Client: The target is the putative DNA N-6-adenine-methyltransferase (Dam), with this sequence: MNVHFSSDKQTWETPQDLFDKLNDIFNFNLDACAEHDTAKVKKYFTIDDNALIQDWIGSVWCNPPYNREQIKFIEKALNESLKHKSTVVLLIPARPETKVWQNVIFKSASQICFIKGRLKFGNSKYNAPFPSALIVFGKHIDLSEFGFCVY

The starting minibinder is: MSELIKLLLSEASDDESKYMAKEIIRTFRAYRKTEKYNSPKTRKALKGYMYLLAKEDGFSDEVLRLIRKL

Modelled complex:
């Protein structure tokens, strides 16, 4: 039985120029939330791997789904940074008014950077309408070249 | 209604500036709720973020001044 479903893309392909700059700093060894054709790191998890049940060891890039499941990836990233002493860098919408920002990110992030401007994600014709942020768990690092930073 | 909210709404004329005014207003409401329960670091971050958004979207100097005074 063939099951066709319209894949509703909940991932936004990381802009390559942004990734390259961050990779020069962090030397990522894992892309936790990738697709086979757009993965930014040789070792990566796809939706079929389910990153939420995997170990995130080393230096980890995480551009999680931009939906209600994103909170789980933020919490996973923190837990893995503590459990494995990993560095995890997330690219997420800037929503500092929300409970996950107030209760998790502001309390636990080693670095927060509100990215200046609007990103053009690789699978999009236009700049995203929402502001973006970089969140780092597990390593203090100066990201001020990318925007307004808070520790 | 606060003067900052009034100015943001009055200055937002196209879809992009309306979206950003809404973002700044949501952040401002969160900022006001943090008076007793958030660290000074969090309040500084929310204030700095509002300023960043307002400046990038070209809101007036008066909007920027009101944010700086928070």
């Amino acid at each position: 039985m063939n099951v066709h479903f319209s894949s509703d893309k909940q991932t936004w392909e990381t802009p390559q120029d942004l990734f390259d700059k961050l990779n020069d700093i962090f030397n990522f060894n894992l892309d936790a939330c990738a697709e086979h054709d757009t993965a930014k790191v040789k070792k990566y998890f796809t939706i079929d791997d389910n990153a939420l049940i995997q170990d995130w060891i080393g230096s980890v890039w995480c551009n999680p789904p931009y939906n209600r499941e994103q909170i789980k990836f933020i919490e996973k990233a923190l837990n893995e940074s503590l459990k494995h002493k990993s560095t995890v860098v997330l690219l997420i919408p800037a929503r500092p008014e929300t409970k996950v920002w107030q209760n998790v990110i502001f309390k636990s992030a080693s670095q927060i950077c509100f990215i200046k401007g609007r990103l053009k994600f690789g699978n999009s014709k236009y700049n995203a309408p929402f502001p973006s942020a970089l969140i780092v768990f597990g390593k203090h690092i100066d990201l001020s070249e990318f925007g307004f930073c808070v520790y | 209604m606060s003067e900052l909210i009034k100015l943001l709404l009055s200055e937002a004329s196209d879809d992009e500036s309306k979206y950003m005014a809404k973002e700044i207003i949501r952040t401002f409401r969160a900022y006001r709720k943090t008076e007793k329960y958030n660290s000074p670091k969090t309040r500084k971050a929310l204030k700095g973020y509002m300023y960043l958004l307002a400046k990038e979207d070209g809101f007036s100097d008066e909007v920027l001044r009101l944010i700086r005074k928070l």

Consultant: Every structure and outcome here comes from computer prediction, with nothing measured in a laboratory.

Client: The first variant changes binder Arg26 to Tyr and Ala30 to Val. Both touch target Glu97, the arginine through a salt bridge.

Consultant: The pair is predicted to weaken binding greatly. Both new side chains still meet Glu97, but tyrosine cannot form the salt bridge, and binder Met20 and Tyr49 lose target Pro131. The missing charge may matter, though valine could share the blame.

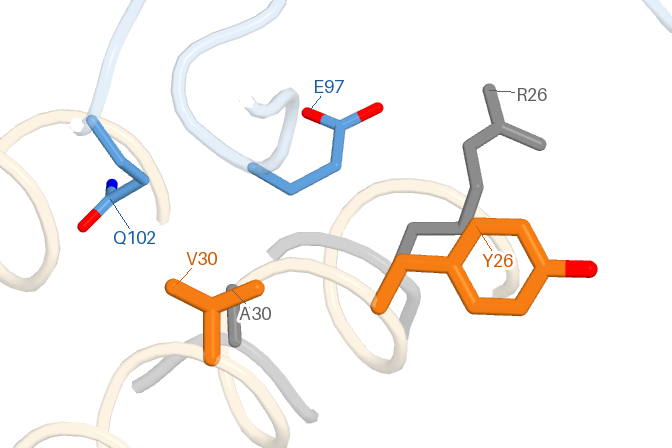
Arg26 to Tyr and Ala30 to Val near Glu97 and Gln102, with old side chains gray, new ones orange and target residues blue. Each close-up shows one of several predicted models, with close polar atoms joined by dashes; the text follows the consensus of the predictions, so the two can differ.

Client: What about Tyr49 to Phe with Leu52 to Gln? In the binder's third helix, Tyr49 lies against target Ala94, Pro96, Phe114 and Pro131, while Leu52 touches Phe114.

Consultant: That is a predicted gain, and it becomes the incumbent. Phe49 keeps the same nonpolar neighbors, suggesting the hydroxyl is dispensable. Gln52 hydrogen-bonds to the backbone of target Phe114 and Phe148, which a leucine side chain cannot do. Either replacement could be responsible.

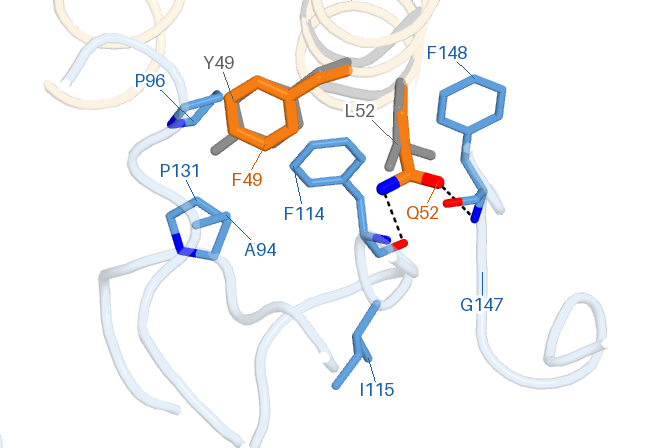
Tyr49 to Phe and Leu52 to Gln, with target Ala94, Pro96, Phe114, Pro131 and Phe148.

Client: And Thr27 to Leu with Asn38 to Leu? Thr27 grazes target Pro96 and Glu97; Asn38, in a binder loop, hydrogen-bonds to target Gln102.

Consultant: It comes out behind in the prediction. Leu27 reaches Pro96, but Leu38 has no lasting contact, and binder Ala45 and Leu46 lose target Phe106. The added nonpolar contact may not repay those losses.

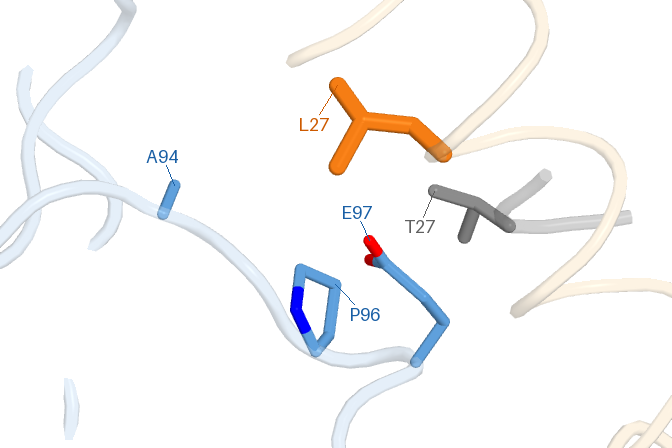
Thr27 to Leu beside target Ala94, Pro96 and Glu97.

Client: How about Asp15 to Val and Leu46 to Trp? Asp15 has no regular partner, while Leu46 rests against target Pro96 and Phe106.

Consultant: The predicted loss is large. Val15 stays clear of the target. Trp46 adds target Glu97, but binder Glu56 loses its salt bridge to target Arg118. The bulky indole may shift how the binder sits.

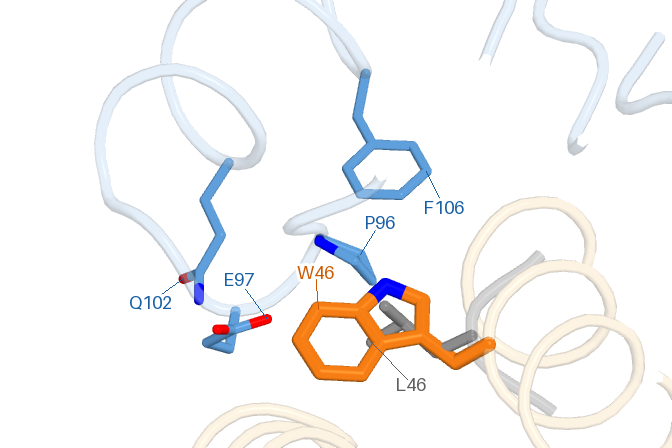
Leu46 to Trp among target Pro96, Glu97, Gln102 and Phe106.

Client: Suppose we take Ala45 to Tyr and Phe49 to Ile. Ala45 meets target Phe106 and Val150; Phe49 occupies the patch around Pro96 and Phe114.

Consultant: This falls far behind in the prediction, and no reliable bound arrangement emerges. Without contacts to read, I can only suspect that tyrosine crowds a tight site or isoleucine fits the ring's space poorly.

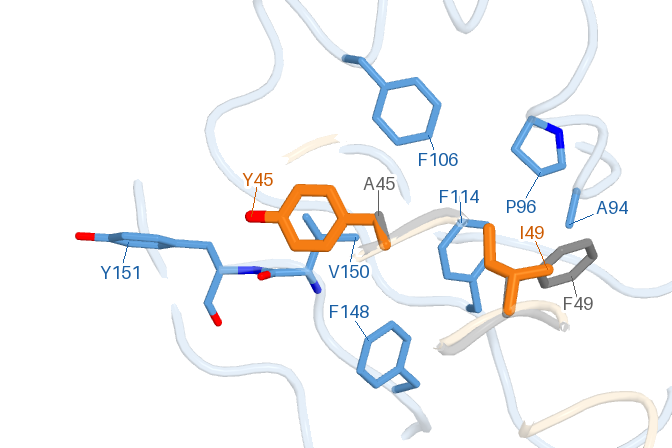
Ala45 to Tyr and Phe49 to Ile, overlaid on the earlier pose near target Pro96, Phe106, Phe114 and Val150.

Client: What of Arg26 to Lys and Phe49 to Glu? Arg26 pairs with target Glu97, and Phe49 covers that same nonpolar patch.

Consultant: Predicted binding weakens sharply. Lys26 touches Glu97 without a salt bridge and sits near the like charge of target Arg95. Glu49 retains only Phe114. A carboxylate is costly to bury among nonpolar groups, so both replacements may hurt.

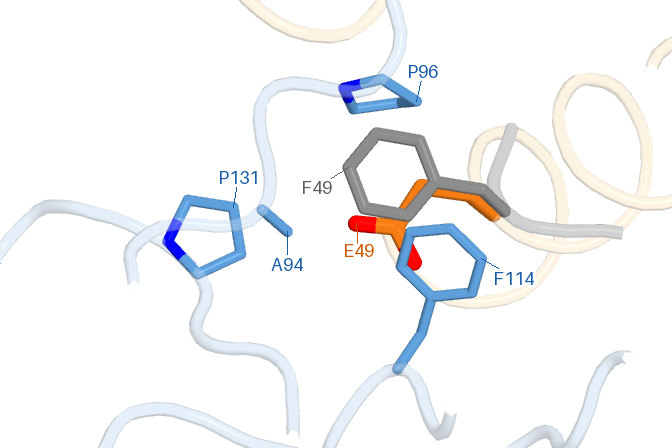
Phe49 to Glu with target Ala94, Pro96, Phe114 and Pro131.

Client: Then Glu16 to Asp and Lys41 to Arg? Glu16 has no stable contact, and Lys41 only brushes target Val150 and Tyr151.

Consultant: The prediction is essentially unchanged, so the incumbent stays. Asp16 skims target Arg118 and Arg41 leans on Tyr151. Both keep their charge at the interface's edge, which may explain the indifference.

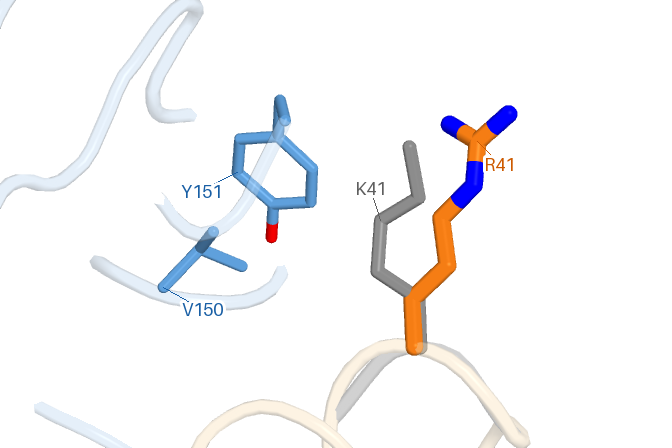
Lys41 to Arg beside target Val150 and Tyr151.

Client: What happens with Lys41 to Ile and Leu46 to Tyr? Lys41 has those faint contacts, and Leu46 touches target Pro96 and Phe106.

Consultant: This is predicted to strengthen binding, making it the incumbent. Ile41 rests on target Tyr151. Tyr46 keeps leucine's partners and hydrogen-bonds to target Gln102 and the Pro96 backbone. Binder Lys44 also gains target Phe148 and a hydrogen bond to the Val150 backbone. A ring with a polar tip seems suited to position 46, though Ile41 may contribute.

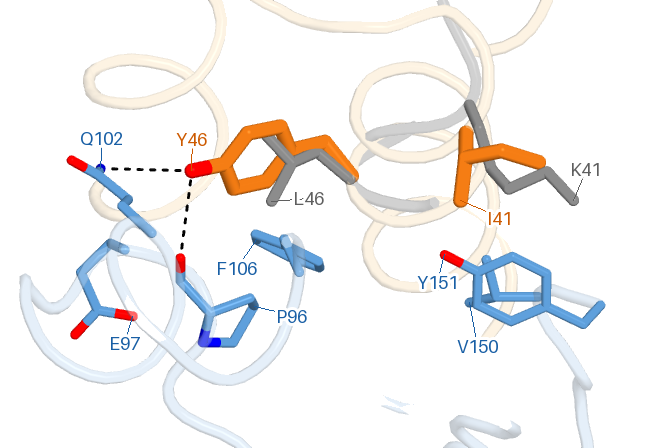
Leu46 to Tyr and Lys41 to Ile, with target Pro96, Gln102, Phe106 and Tyr151.

Client: And Ile41 to Tyr with Tyr46 to His? Ile41 touches target Tyr151, while Tyr46 bonds to Pro96 and Gln102.

Consultant: They come out level with the incumbent in the prediction and are not kept. His46 preserves tyrosine's contacts, hydrogen bonds included. Tyr41 adds target Phe106, Ile112 and Val150, but binder Lys44 loses its contacts and Gln52 its bond to Phe148. Gains and losses may cancel.

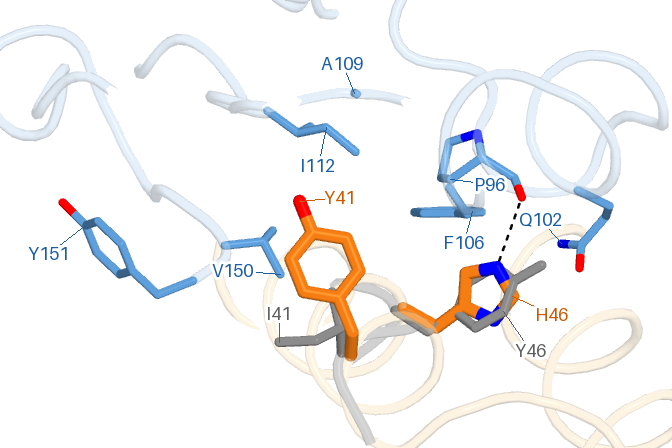
Tyr46 to His and Ile41 to Tyr, with target Pro96, Gln102, Phe106, Ile112 and Tyr151.

Client: How do Ile24 to Leu and Glu35 to Lys fare? Both belong to the binder's second helix, and neither steadily touches the target.

Consultant: Predicted binding holds steady, and so does the incumbent. Some contacts shift elsewhere, but neither new residue engages the target, probably why even a charge reversal passes unnoticed.

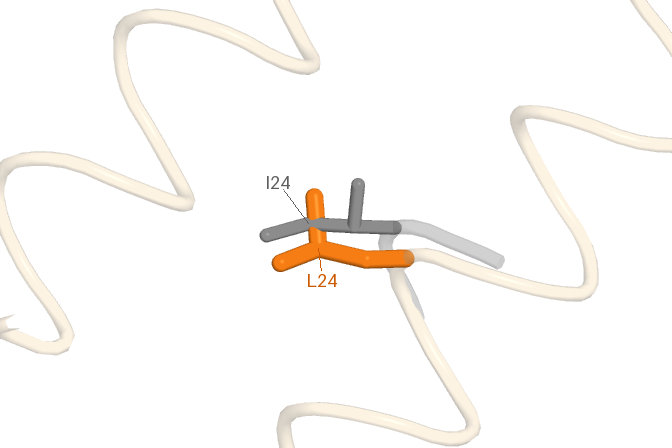
Ile24 to Leu, with no target residue near enough to draw.

Client: What about Lys6 to Arg, in the first helix, and Arg29 to His? Neither has a regular target partner.

Consultant: There is no real predicted change, and neither is adopted. The new side chains also stay out of the interface, presumably leaving them little influence.

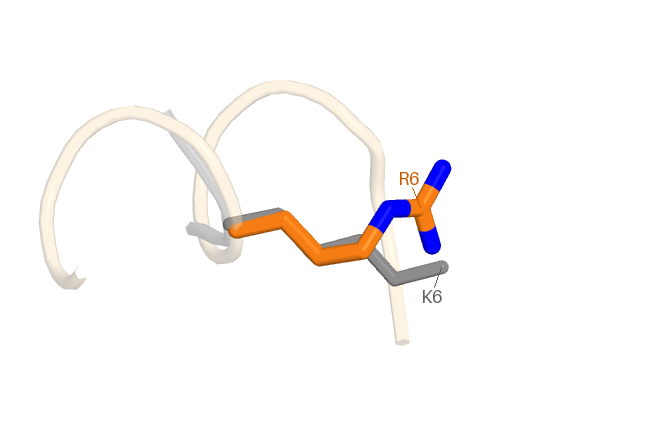
Lys6 to Arg, with no target residue in drawing range.

Client: Consider Glu16 to Met and Glu23 to Gln. Glu16 grazes target Arg118, and Glu23 lightly touches Ala94, Arg95 and Pro131.

Consultant: The prediction is a tie, so the incumbent remains. Met16 meets target Pro129, and Gln23 hydrogen-bonds to Arg95 and Glu97. These contacts bring no evident benefit, perhaps because exposed hydrogen bonds merely replace bonds to water.

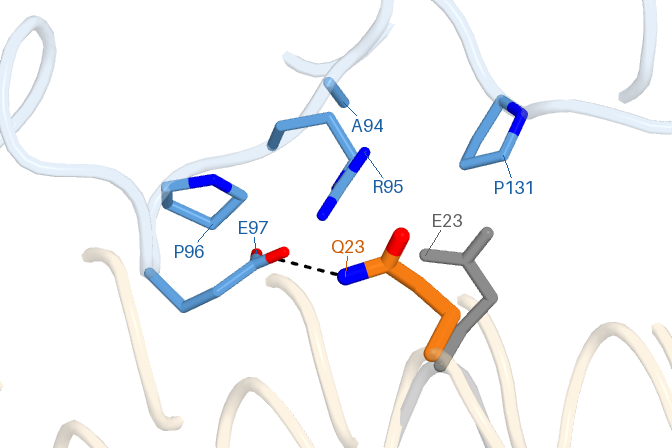
Glu23 to Gln near target Ala94, Arg95, Glu97 and Pro131.

Client: And Glu16 to Met with Ala45 to Ile? Glu16 is marginal, while Ala45 nestles against target Phe106, Phe114 and Val150.

Consultant: That is a heavy predicted loss. Met16 just brushes target Pro129. Ile45 keeps alanine's neighbors, but binder Lys44 loses its contacts and Gln52 its bond to Phe148. Since Met16 was tolerated in the previous variant, isoleucine is the likelier cause, its bulk perhaps propping the helix away.

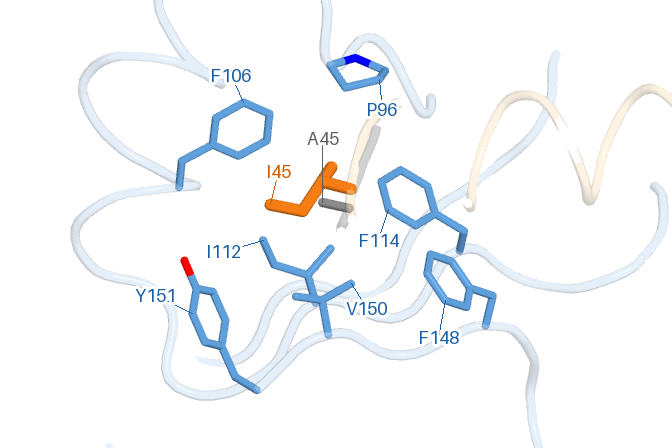
Ala45 to Ile among target Phe106, Phe114, Phe148 and Val150.

Client: What about Phe49 to Leu and Glu56 to Thr? Phe49 spans the nonpolar patch; Glu56 touches target Lys116 and hydrogen-bonds to the Gly117 backbone.

Consultant: The variant trails in the prediction. Leu49 misses target Pro131, Thr56 hardly reaches its partners, and binder Tyr46 loses its bond to Pro96. Both new side chains may be too short.

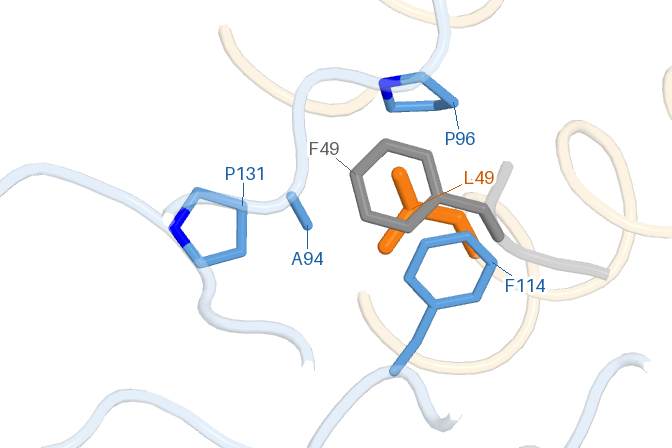
Phe49 to Leu with target Ala94, Pro96, Phe114 and Pro131.

Client: Take Tyr19 to Phe and Gly48 to Ile. Tyr19 lies against target Pro129 and Phe130, and Gly48 skims Phe148.

Consultant: Together they are predicted to weaken binding severely. Phe19 now meets target Arg118, Pro129 and Pro131. Ile48 contacts Phe148, while binder Lys44 loses that residue and Asp57 loses its salt bridge to Arg118. Bulk where glycine left room may disturb the fit, though Phe19 is not cleared.

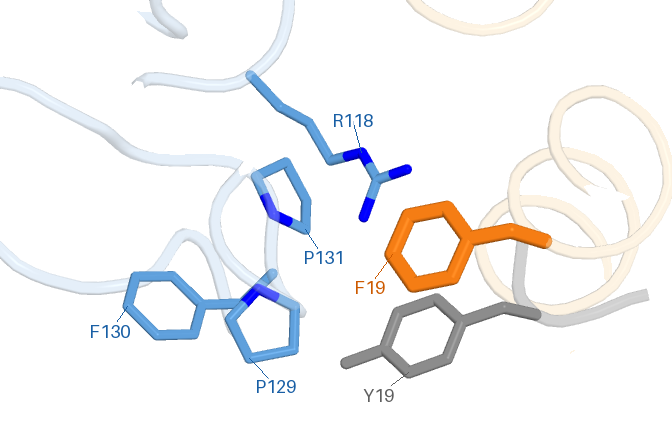
Tyr19 to Phe near target Arg118, Pro129, Phe130 and Pro131.

Client: How about Ala45 to Pro and Phe49 to Pro? Both face nonpolar target residues, including Phe114.

Consultant: The predicted loss is steep, with no trustworthy placement of the binder. Proline lacks the backbone hydrogen that holds a helix together, so these replacements probably distort the main binding helix.

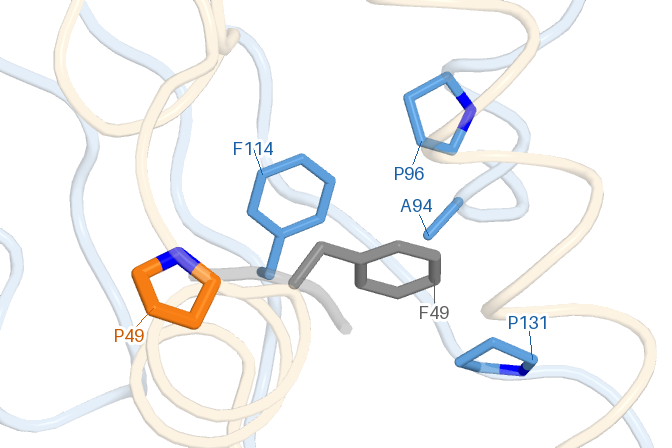
Phe49 to Pro, overlaid on the earlier pose by target Ala94, Pro96, Phe114 and Pro131.

Client: And Thr42 to Ala with Gln52 to Phe? Thr42 touches target Phe106. Gln52 meets Lys116 and hydrogen-bonds to the backbone of Phe114, Ile115 and Phe148.

Consultant: It comes out behind in the prediction. Ala42 keeps Phe106. Phe52 lies against all of glutamine's partners plus Gly147, but cannot hydrogen-bond to them. Covering backbone polar groups without satisfying them is a plausible cost.

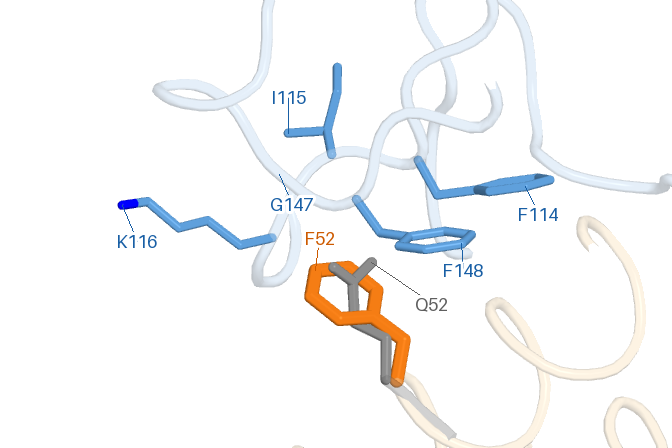
Gln52 to Phe with target Phe114, Ile115, Lys116, Gly147 and Phe148.

Client: What of Tyr19 to Phe with Tyr46 to Leu? Tyr19 touches target Pro129 and Phe130; Tyr46 engages Pro96, Gln102 and Phe106.

Consultant: This is a predicted loss. Phe19 keeps its neighbors, whereas Leu46 gives up the hydrogen bonds and Phe106, retaining only Pro96. That points toward position 46, without isolating it.

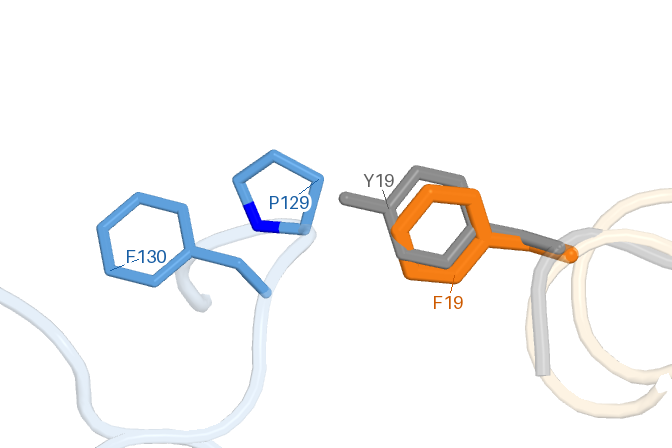
Tyr19 to Phe beside target Pro129 and Phe130.

Client: And Tyr46 to His with Gln52 to Leu? Tyr46 bonds to target Pro96 and Gln102, and Gln52 to the backbone around Phe114.

Consultant: Binding is predicted to weaken. His46 holds Pro96 and Phe106 but misses Gln102 this time. Leu52 touches Phe114 and Lys116 without hydrogen bonds, and binder Arg26 loses its salt bridge. Histidine was tolerated earlier, so losing glutamine seems the likelier cause.

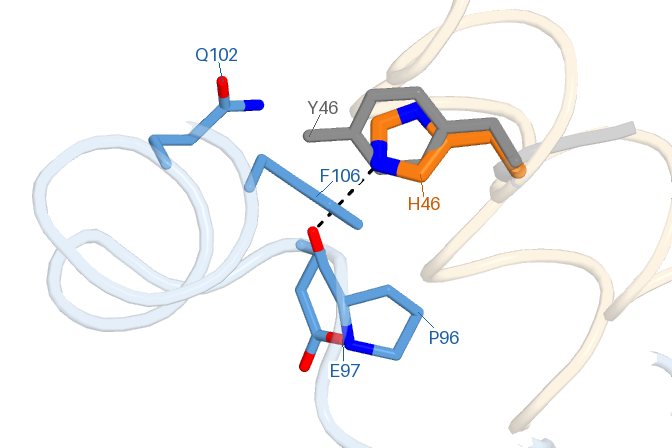
Tyr46 to His near target Pro96, Glu97, Gln102 and Phe106.

Client: Which design is best overall?

Consultant: The incumbent carrying Lys41 to Ile, Leu46 to Tyr, Tyr49 to Phe and Leu52 to Gln. It is far ahead of the start in the prediction, with a confidently modelled interface. Its sequence is: MSELIKLLLSEASDDESKYMAKEIIRTFRAYRKTEKYNSPITRKAYKGFMYQLAKEDGFSDEVLRLIRKL

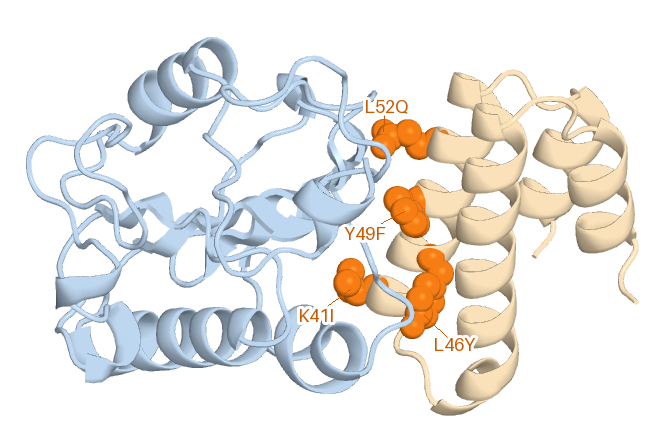
The final complex, with the target pale blue, the binder pale orange and side chains that differ from the start as orange spheres.

Client: So what does this target want from a binder?

Consultant: The predictions favor an intact third helix laid across the target's nonpolar surface. On the binder, that means phenylalanine at 49 against target Ala94, Pro96, Phe114 and Pro131, and small residues at 45 and 48. Position 46 suits a hydrogen-bonding ring, tyrosine or possibly histidine, facing Pro96 and Gln102. Position 52 suits glutamine, which can satisfy the target's backbone. Position 41 seems more permissive. Around this core, they favor keeping Arg26 paired with target Glu97, and Glu56 and Asp57 beside target Lys116 to Arg118.

They disfavor proline in that helix, bulk at 45 or 48, tryptophan at 46, charged or aliphatic residues at 49, and nonpolar residues at 52. Because the replacements come in pairs, each preference remains an inference.